A phenylalanine on a helix of the target, protein S100, lies among methionines and valines in a hydrophobic patch bordered by charged residues. A 71-residue minibinder meets this site with its second and third helices. All structures and binding outcomes here come from computer prediction, not measurement.

Target sequence: QVKMSPTQMESCMETVVNIFHQYSVRQDHFDKLSKKEMSQLVHKQFPNWLKEQKNPKAIEELFKQLDQDQDNQLSFGEFMVFICKLTIATHEHIHQEGDDGHAHHQH

Starting binder: SSIVEDYRRDLREVAGRMSPRDVRAVEGLADALERLLRQAEEAGGEERATLYKMAAIIQAFIRWFINRARQ

Here is the predicted structure of the unmutated complex.
């Protein structure tokens, strides 16, 4: 198939991949995220999610949940589980705010 | 699970045209998909629906990598 230019969705997918690789740079595990690299990624790229987490160990607990192989590294697949969870939660939050405008009445 | 094996087979067919990093990314996605589908088999109701939504997103990424490599 001849590719003319990426669609907006294709650009989003490429951006997610590129961001993961920006932080997965250690020589011995350069295509996986260490705990430190994941923390750097979350602080830089997801500051609003982090503010919503009242738990100071939120990143550590997230890393533990995502690290299914228990090798203290996150593969791209494990990182994508986080992206999926955030995307679904954001969609649900948008619906809740709309519903709050209709159902959540404090006026 | 059999759809996951199909993706792994498709990956093997195109891996020679992919960077090793991208091959490992797709392998990781296939592993994550397998775990999500197994969890969905044991779940019910809203939890199962959420797991299937996550699986659909993971599959979109797998297909994107594979289709790009086929071009």
């Amino acid at each position: 198939q001849v590719k003319m230019s990426p669609t907006q969705m294709e650009s989003c997918m490429e951006t997610v991949v590129n961001i993961f690789h920006q932080y997965s740079v250690r020589q011995d595990h350069f295509d996986k995220l260490s705990k430190k690299e994941m923390s750097q990624l979350v602080h830089k790229q997801f500051p609003n999610w982090l503010k919503e987490q009242k738990n100071p160990k939120a990143i550590e607990e997230l890393f533990k949940q995502l690290d299914q192989d228990q090798d203290n590294q996150l593969s791209f697949g494990e990182f994508m589980v986080f992206i999926c969870k955030l995307t679904i939660a954001t969609h649900e939050h948008i619906h809740q705010e709309g519903d709050d405008g209709h159902a959540h009445h404090q006026h | 699970s059999s759809i996951v094996e199909d993706y792994r087979r498709d990956l093997r067919e195109v891996a020679g045209r992919m960077s090793p990093r991208d091959v490992r990314a797709v392998e990781g996605l296939a592993d994550a998909l397998e775990r999500l589908l197994r969890q969905a088999e044991e779940a019910g109701g809203e939890e199962r629906a959420t797991l299937y939504k996550m699986a659909a997103i993971i599959q979109a990424f797998i297909r994107w990598f594979i289709n790009r490599a086929r071009q």

Each round makes its replacements in the parent sequence, the best binder so far.

## Round 1

Q: How are A to L at position 30 and F to W at position 61 expected to affect binding?

A: It likely improves, and both carry forward. The binder's W61 keeps phenylalanine's contacts with target M13, V16, F76 and M80, and its larger ring also reaches V17. Binder I57 gains target I88. Position 30 makes no steady contact either way, though neither replacement can be credited alone.

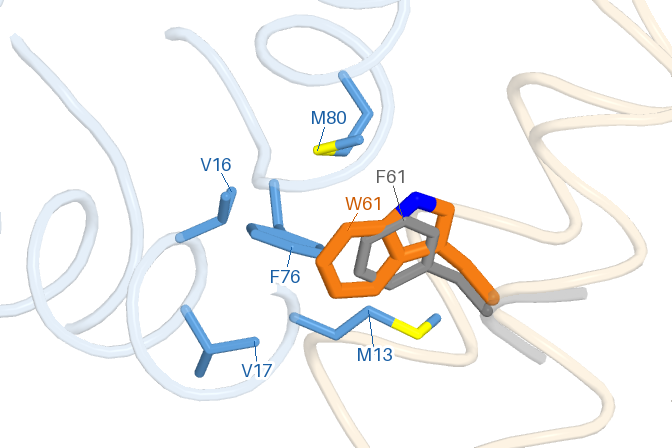
F to W at position 61 beside target M13, V16, V17, F76 and M80, with the old side chain gray, the new orange and the target blue. Only one of the repeated predictions is pictured each time, with dashes for its possible hydrogen bonds; only those that persist from model to model count as bonds in the text.

## Round 2

Q: Would R to K at position 35 and I to Y at position 58 be a step backward?

A: Yes, a large predicted one, with no reliable placement on the target. In the parent, R35 touches target Q68 and I58 rests against M80 and C84. A bulky, polar-tipped tyrosine may fit that hydrophobic spot poorly.

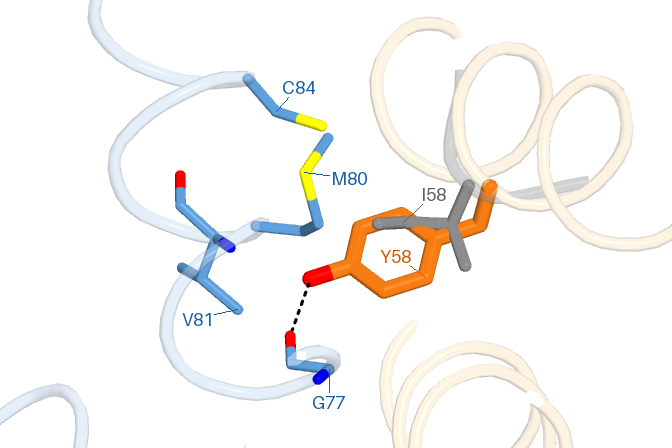
I to Y at position 58, with target M80, V81 and C84.

## Round 3

Q: Is binding impaired by F to V at position 65 and Q to M at position 71?

A: Yes, severely in the prediction, and the pose is uncertain. The parent's F65 meets target F76, which valine may be too short to reach. Binder Q71 has no steady contact to lose.

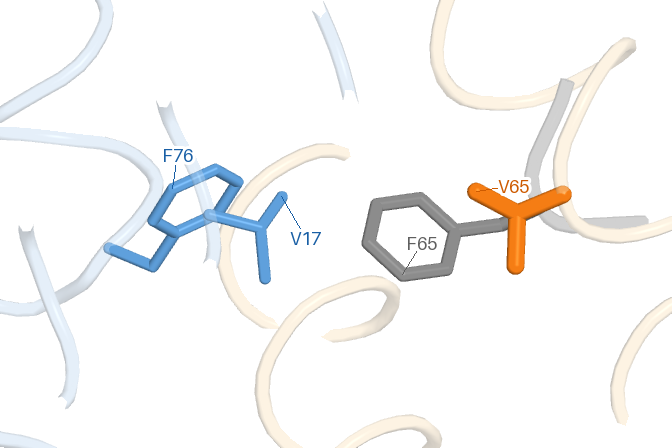
F to V at position 65, with target V17 and F76.

## Round 4

Q: Does the variant with A to V at position 25 and I to P at position 57 bind more tightly?

A: No, it is predicted to bind far less tightly, without a dependable pose. The parent's A25 sits against target F76, and I57 against C84 and I88. Proline probably disrupts the third helix, while valine may crowd its neighbours.

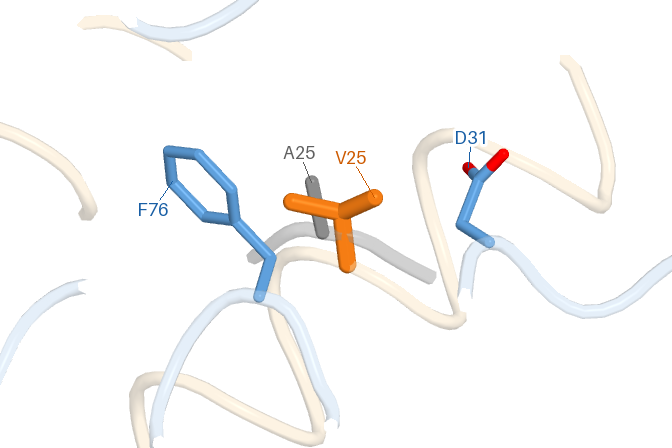
A to V at position 25, with target D31 and F76.

## Round 5

Q: What is expected from M to L at position 54 and I to V at position 57?

A: Binding is likely much impaired, and no clear pose emerges. The parent's M54 lies across target V81, C84 and K85, beside I57 on C84 and I88. Both replacements stay hydrophobic but shorten the side chain, so reach may matter.

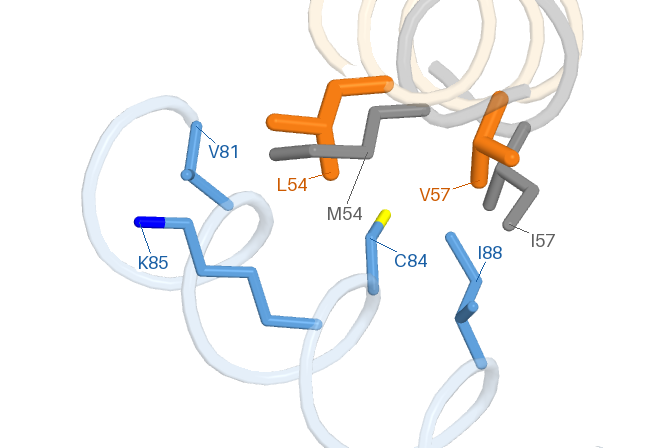
M to L at position 54 and I to V at position 57, with target V81, C84, K85 and I88.

## Round 6

Q: Would G to S at position 28 and W to F at position 61 set the binder back?

A: No, they are a large predicted step forward, and this becomes the parent. Where glycine only grazed target S75 and G77, serine hydrogen-bonds to the G77 backbone. Binder F61 gives up target V17 but keeps its other partners, and K53 gains target I88. The new bond is a plausible cause, though it is not tested alone.

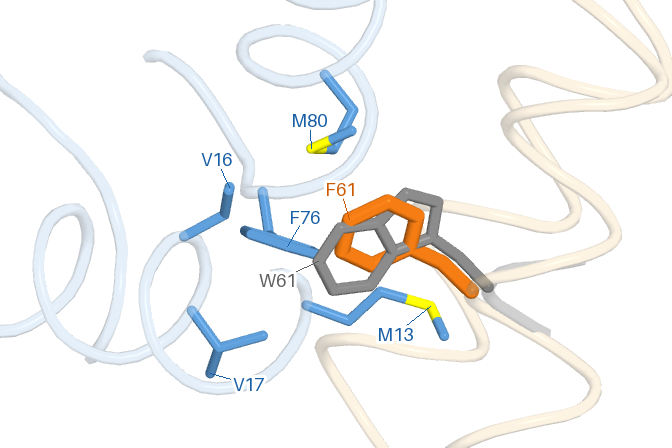
W to F at position 61, with target M13, V16, V17, F76 and M80.

## Round 7

Q: Do R to E at position 21 and F to L at position 61 impair binding?

A: Yes, greatly in the model, leaving the pose unresolved. The parent's R21 lies against target H21 and D31, and that aspartate could repel glutamate. Leucine may also underfill the space F61 occupies among target M13, V16, F76 and M80.

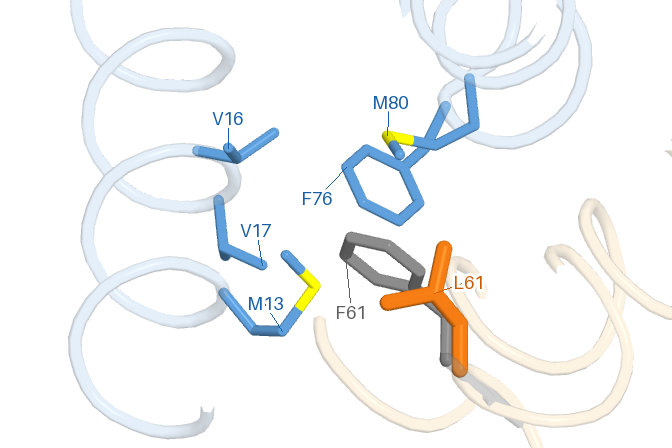
F to L at position 61, with target M13, V16, F76 and M80.

## Round 8

Q: With M to F at position 54 and W to Y at position 64, is binding tighter?

A: No, it is computed to be far weaker. The binder's F54 loses target V81. Y64 keeps target E10, M13 and E14 and adds a hydrogen bond to E14, while binder R21 and R68 gain salt bridges to target D31 and E14. These contacts do not readily explain so large a drop.

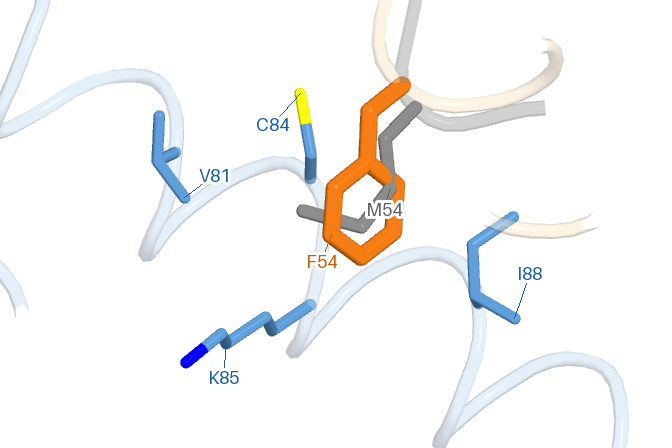
M to F at position 54, with target V81, C84, K85 and I88.

## Round 9

Q: What binding outcome is expected for R to N at position 21 and M to Q at position 54?

A: Likely a large loss. The binder's N21 trades target H21 for F30, and R24 loses its salt bridge to target D31. Of methionine's partners, target V81, C84, K85 and I88, glutamine keeps only C84, perhaps because its amide suits that surface poorly.

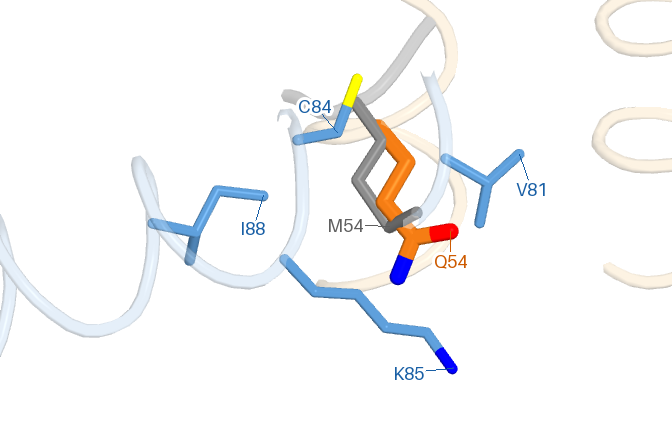
M to Q at position 54, with target V81, C84, K85 and I88.

## Round 10

Q: Are L to N at position 29 and A to W at position 60 a step backward?

A: Yes, predicted binding worsens sharply. The binder's polar N29 keeps target F76 but loses G77 and M80, suggesting poorer hydrophobic coverage. W60, like alanine, only skims target M13, and binder W64 loses target E10.

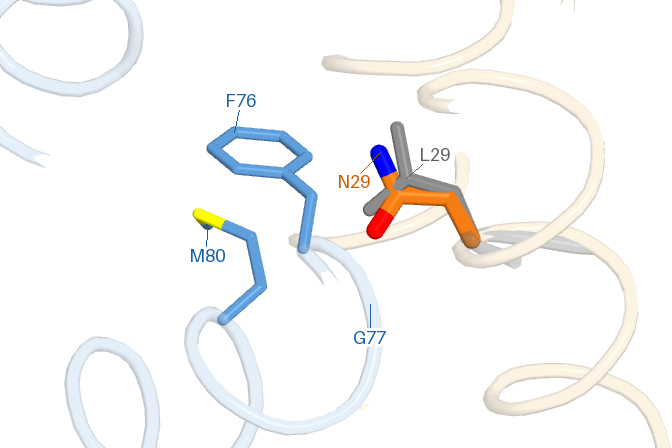
L to N at position 29, with target F76, G77 and M80.

## Round 11

Q: Is binding harmed by A to L at position 32 and M to Q at position 54?

A: Yes, heavily in the prediction, with no trustworthy pose. The parent's A32 sits against target G77, where leucine may lack room. Glutamine again puts a polar group in methionine's place.

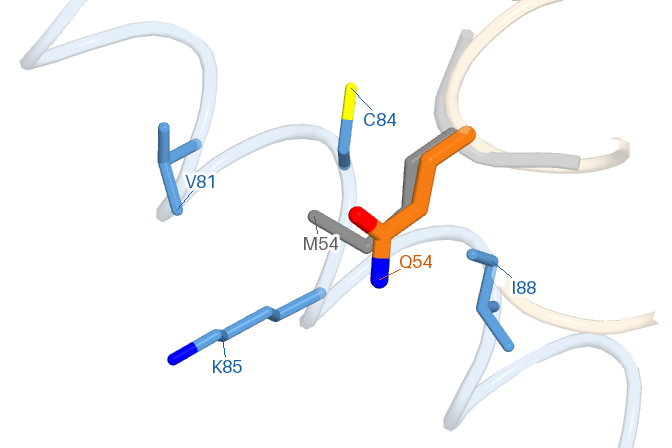
M to Q at position 54, with target V81, C84, K85 and I88.

## Round 12

Q: Do R to L at position 24 and F to W at position 61 tighten binding?

A: No, it is predicted to be about as tight, so the parent stays. The binder's L24 exchanges the salt bridge to target D31 for contact with F30. Binder W61 adds target V17, and R21 gains target F30 and a hydrogen bond to H21. Meanwhile binder F65 shifts from target V17 to F76, K53 loses target I88, and W64 loses target E10. Gains and losses may cancel.

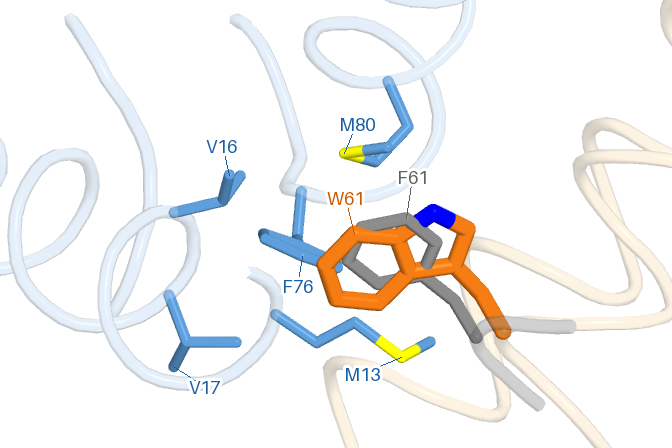
F to W at position 61, with target M13, V16, V17, F76 and M80.

## Round 13

Q: How should M to L at position 54 and F to L at position 61 compare with the parent?

A: Binding is likely far poorer, and the binder finds no convincing position. Leucine lacks both methionine's reach across target V81 to I88 and phenylalanine's broad face against M13 and F76. Either could matter.

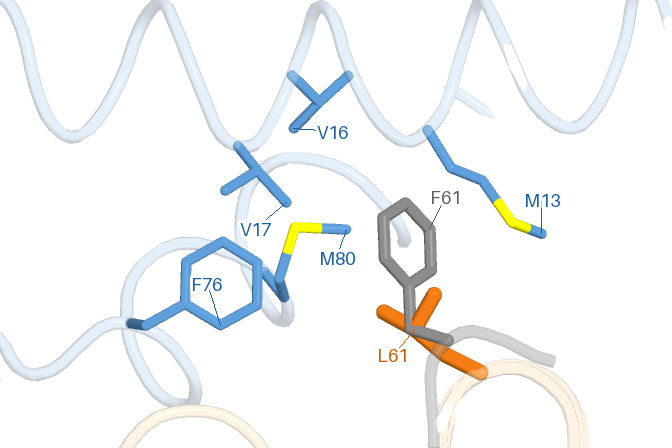
F to L at position 61, with target M13, V16, F76 and M80.

## Round 14

Q: Would R to H at position 21 and I to D at position 58 lose ground?

A: Yes, computed binding worsens greatly. The binder's histidine keeps target H21 and D31 and adds hydrogen bonds to both. Its D58, however, only brushes target M80, V81 and C84. A charge replacing hydrophobic packing probably outweighs those bonds.

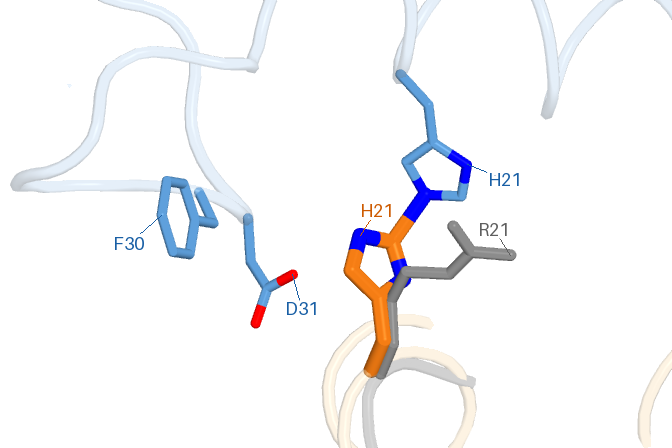
R to H at position 21, with target H21, F30 and D31.

## Round 15

Q: Is binding weakened by L to H at position 29 and I to M at position 58?

A: Yes, a severe weakening is predicted, with the pose in doubt. The parent's L29 and I58 both rest on target M80. Histidine brings polarity there, and methionine may not reproduce isoleucine's branched fit.

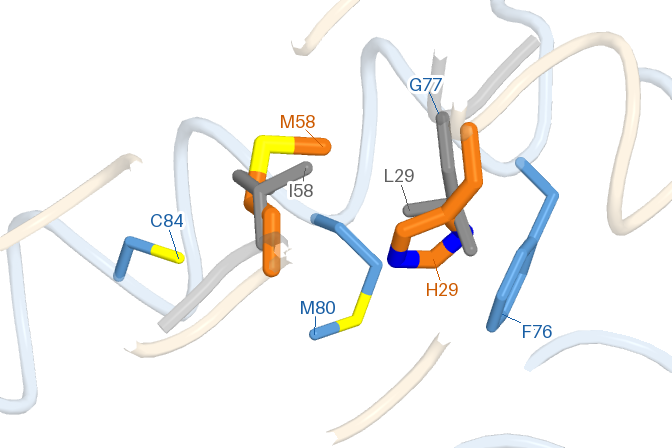
L to H at position 29 and I to M at position 58, with target F76, G77, M80 and C84.

## Round 16

Q: Does the binder hold more tightly with K to F at position 53 and I to T at position 57?

A: No, less tightly in the model. The binder's F53 touches target I88 as lysine did, but the smaller, polar T57 loses I88, and I58 loses target C84. New contacts elsewhere, including binder W64 with target V17, apparently do not compensate.

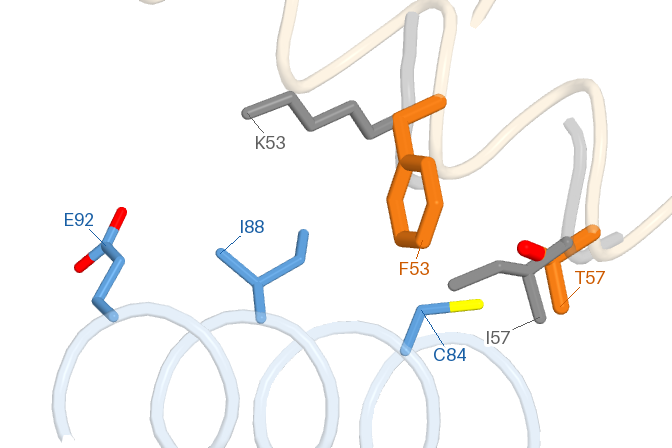
K to F at position 53 and I to T at position 57, with target C84, I88 and E92.

## Round 17

Q: What is the expected effect of S to A at position 28 and A to N at position 32?

A: Binding is likely much impaired, with no settled pose. Alanine lacks the hydroxyl that bonds to the target's G77 backbone, and asparagine may crowd the same glycine.

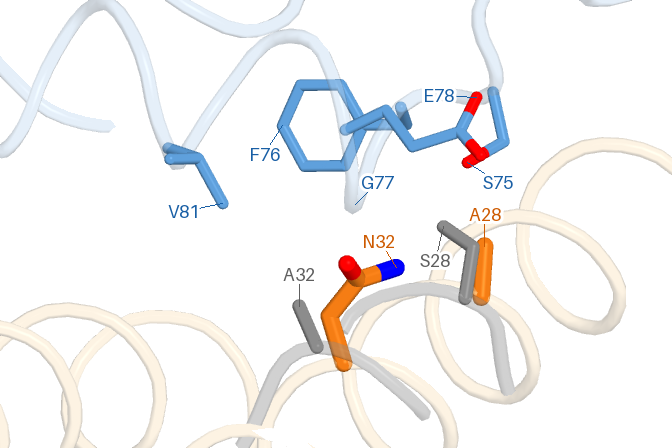
S to A at position 28 and A to N at position 32, with target F76, G77 and E78.

## Round 18

Q: Would R to L at position 21 and M to A at position 54 be a setback?

A: Yes, a large one is predicted. The binder's L21 leaves target H21 and D31 and only grazes F30. A54 scarcely reaches target C84 and I88, probably leaving methionine's patch exposed.

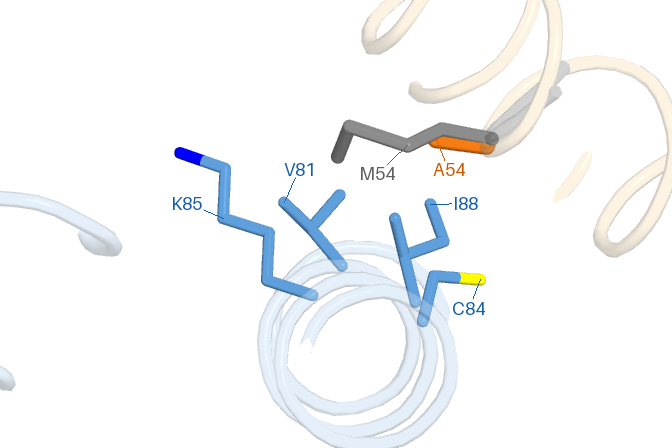
M to A at position 54, with target V81, C84, K85 and I88.

## Round 19

Q: Does binding suffer with L to I at position 29 and R to N at position 35?

A: Yes, greatly in the prediction. The binder's I29 keeps target F76 but loses G77 and M80, so shape seems to matter alongside hydrophobicity. The shorter N35 makes only glancing contact with target Q68.

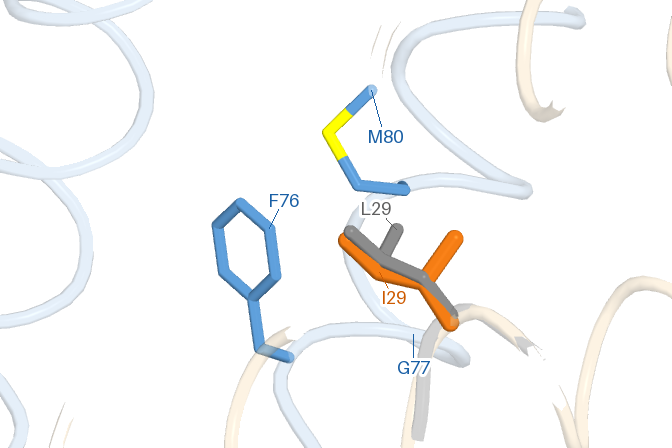
L to I at position 29, with target F76, G77 and M80.

## What the target favors

The best design comes from round 6. It carries G to S at position 28 and A to L at position 30, and is predicted to bind far better than the start, with a confidently modelled interface.

Final binder: SSIVEDYRRDLREVAGRMSPRDVRAVESLLDALERLLRQAEEAGGEERATLYKMAAIIQAFIRWFINRARQ

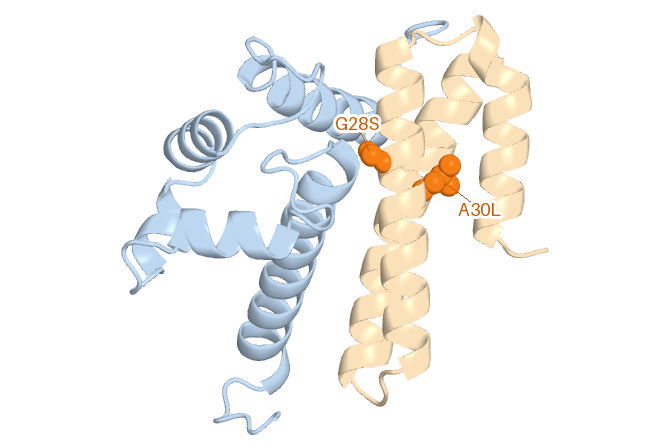
The final complex, with the target pale blue, the binder pale orange and side chains that differ from the start as orange spheres.

Replacements were made in pairs, so preferences at single positions are inferences. The predictions favor an aromatic binder residue, F or W, at position 61 against target M13, V16, F76 and M80, flanked by W64 and F65. They favor L29 on target F76 and M80, and M54, I57 and I58 around target C84.

Near target F76 and G77, they favor small binder residues at positions 25 and 32, and serine at 28 to bond with the G77 backbone. At the rim, they favor binder R21 beside target D31 and R35 beside Q68, while the salt bridge from binder position 24 appears replaceable.

The predictions disfavor polar or charged side chains on the hydrophobic patch, proline within the third helix, and shortening or reshaping the binder's side chains at 29, 54, 57 and 58, even by seemingly conservative replacements.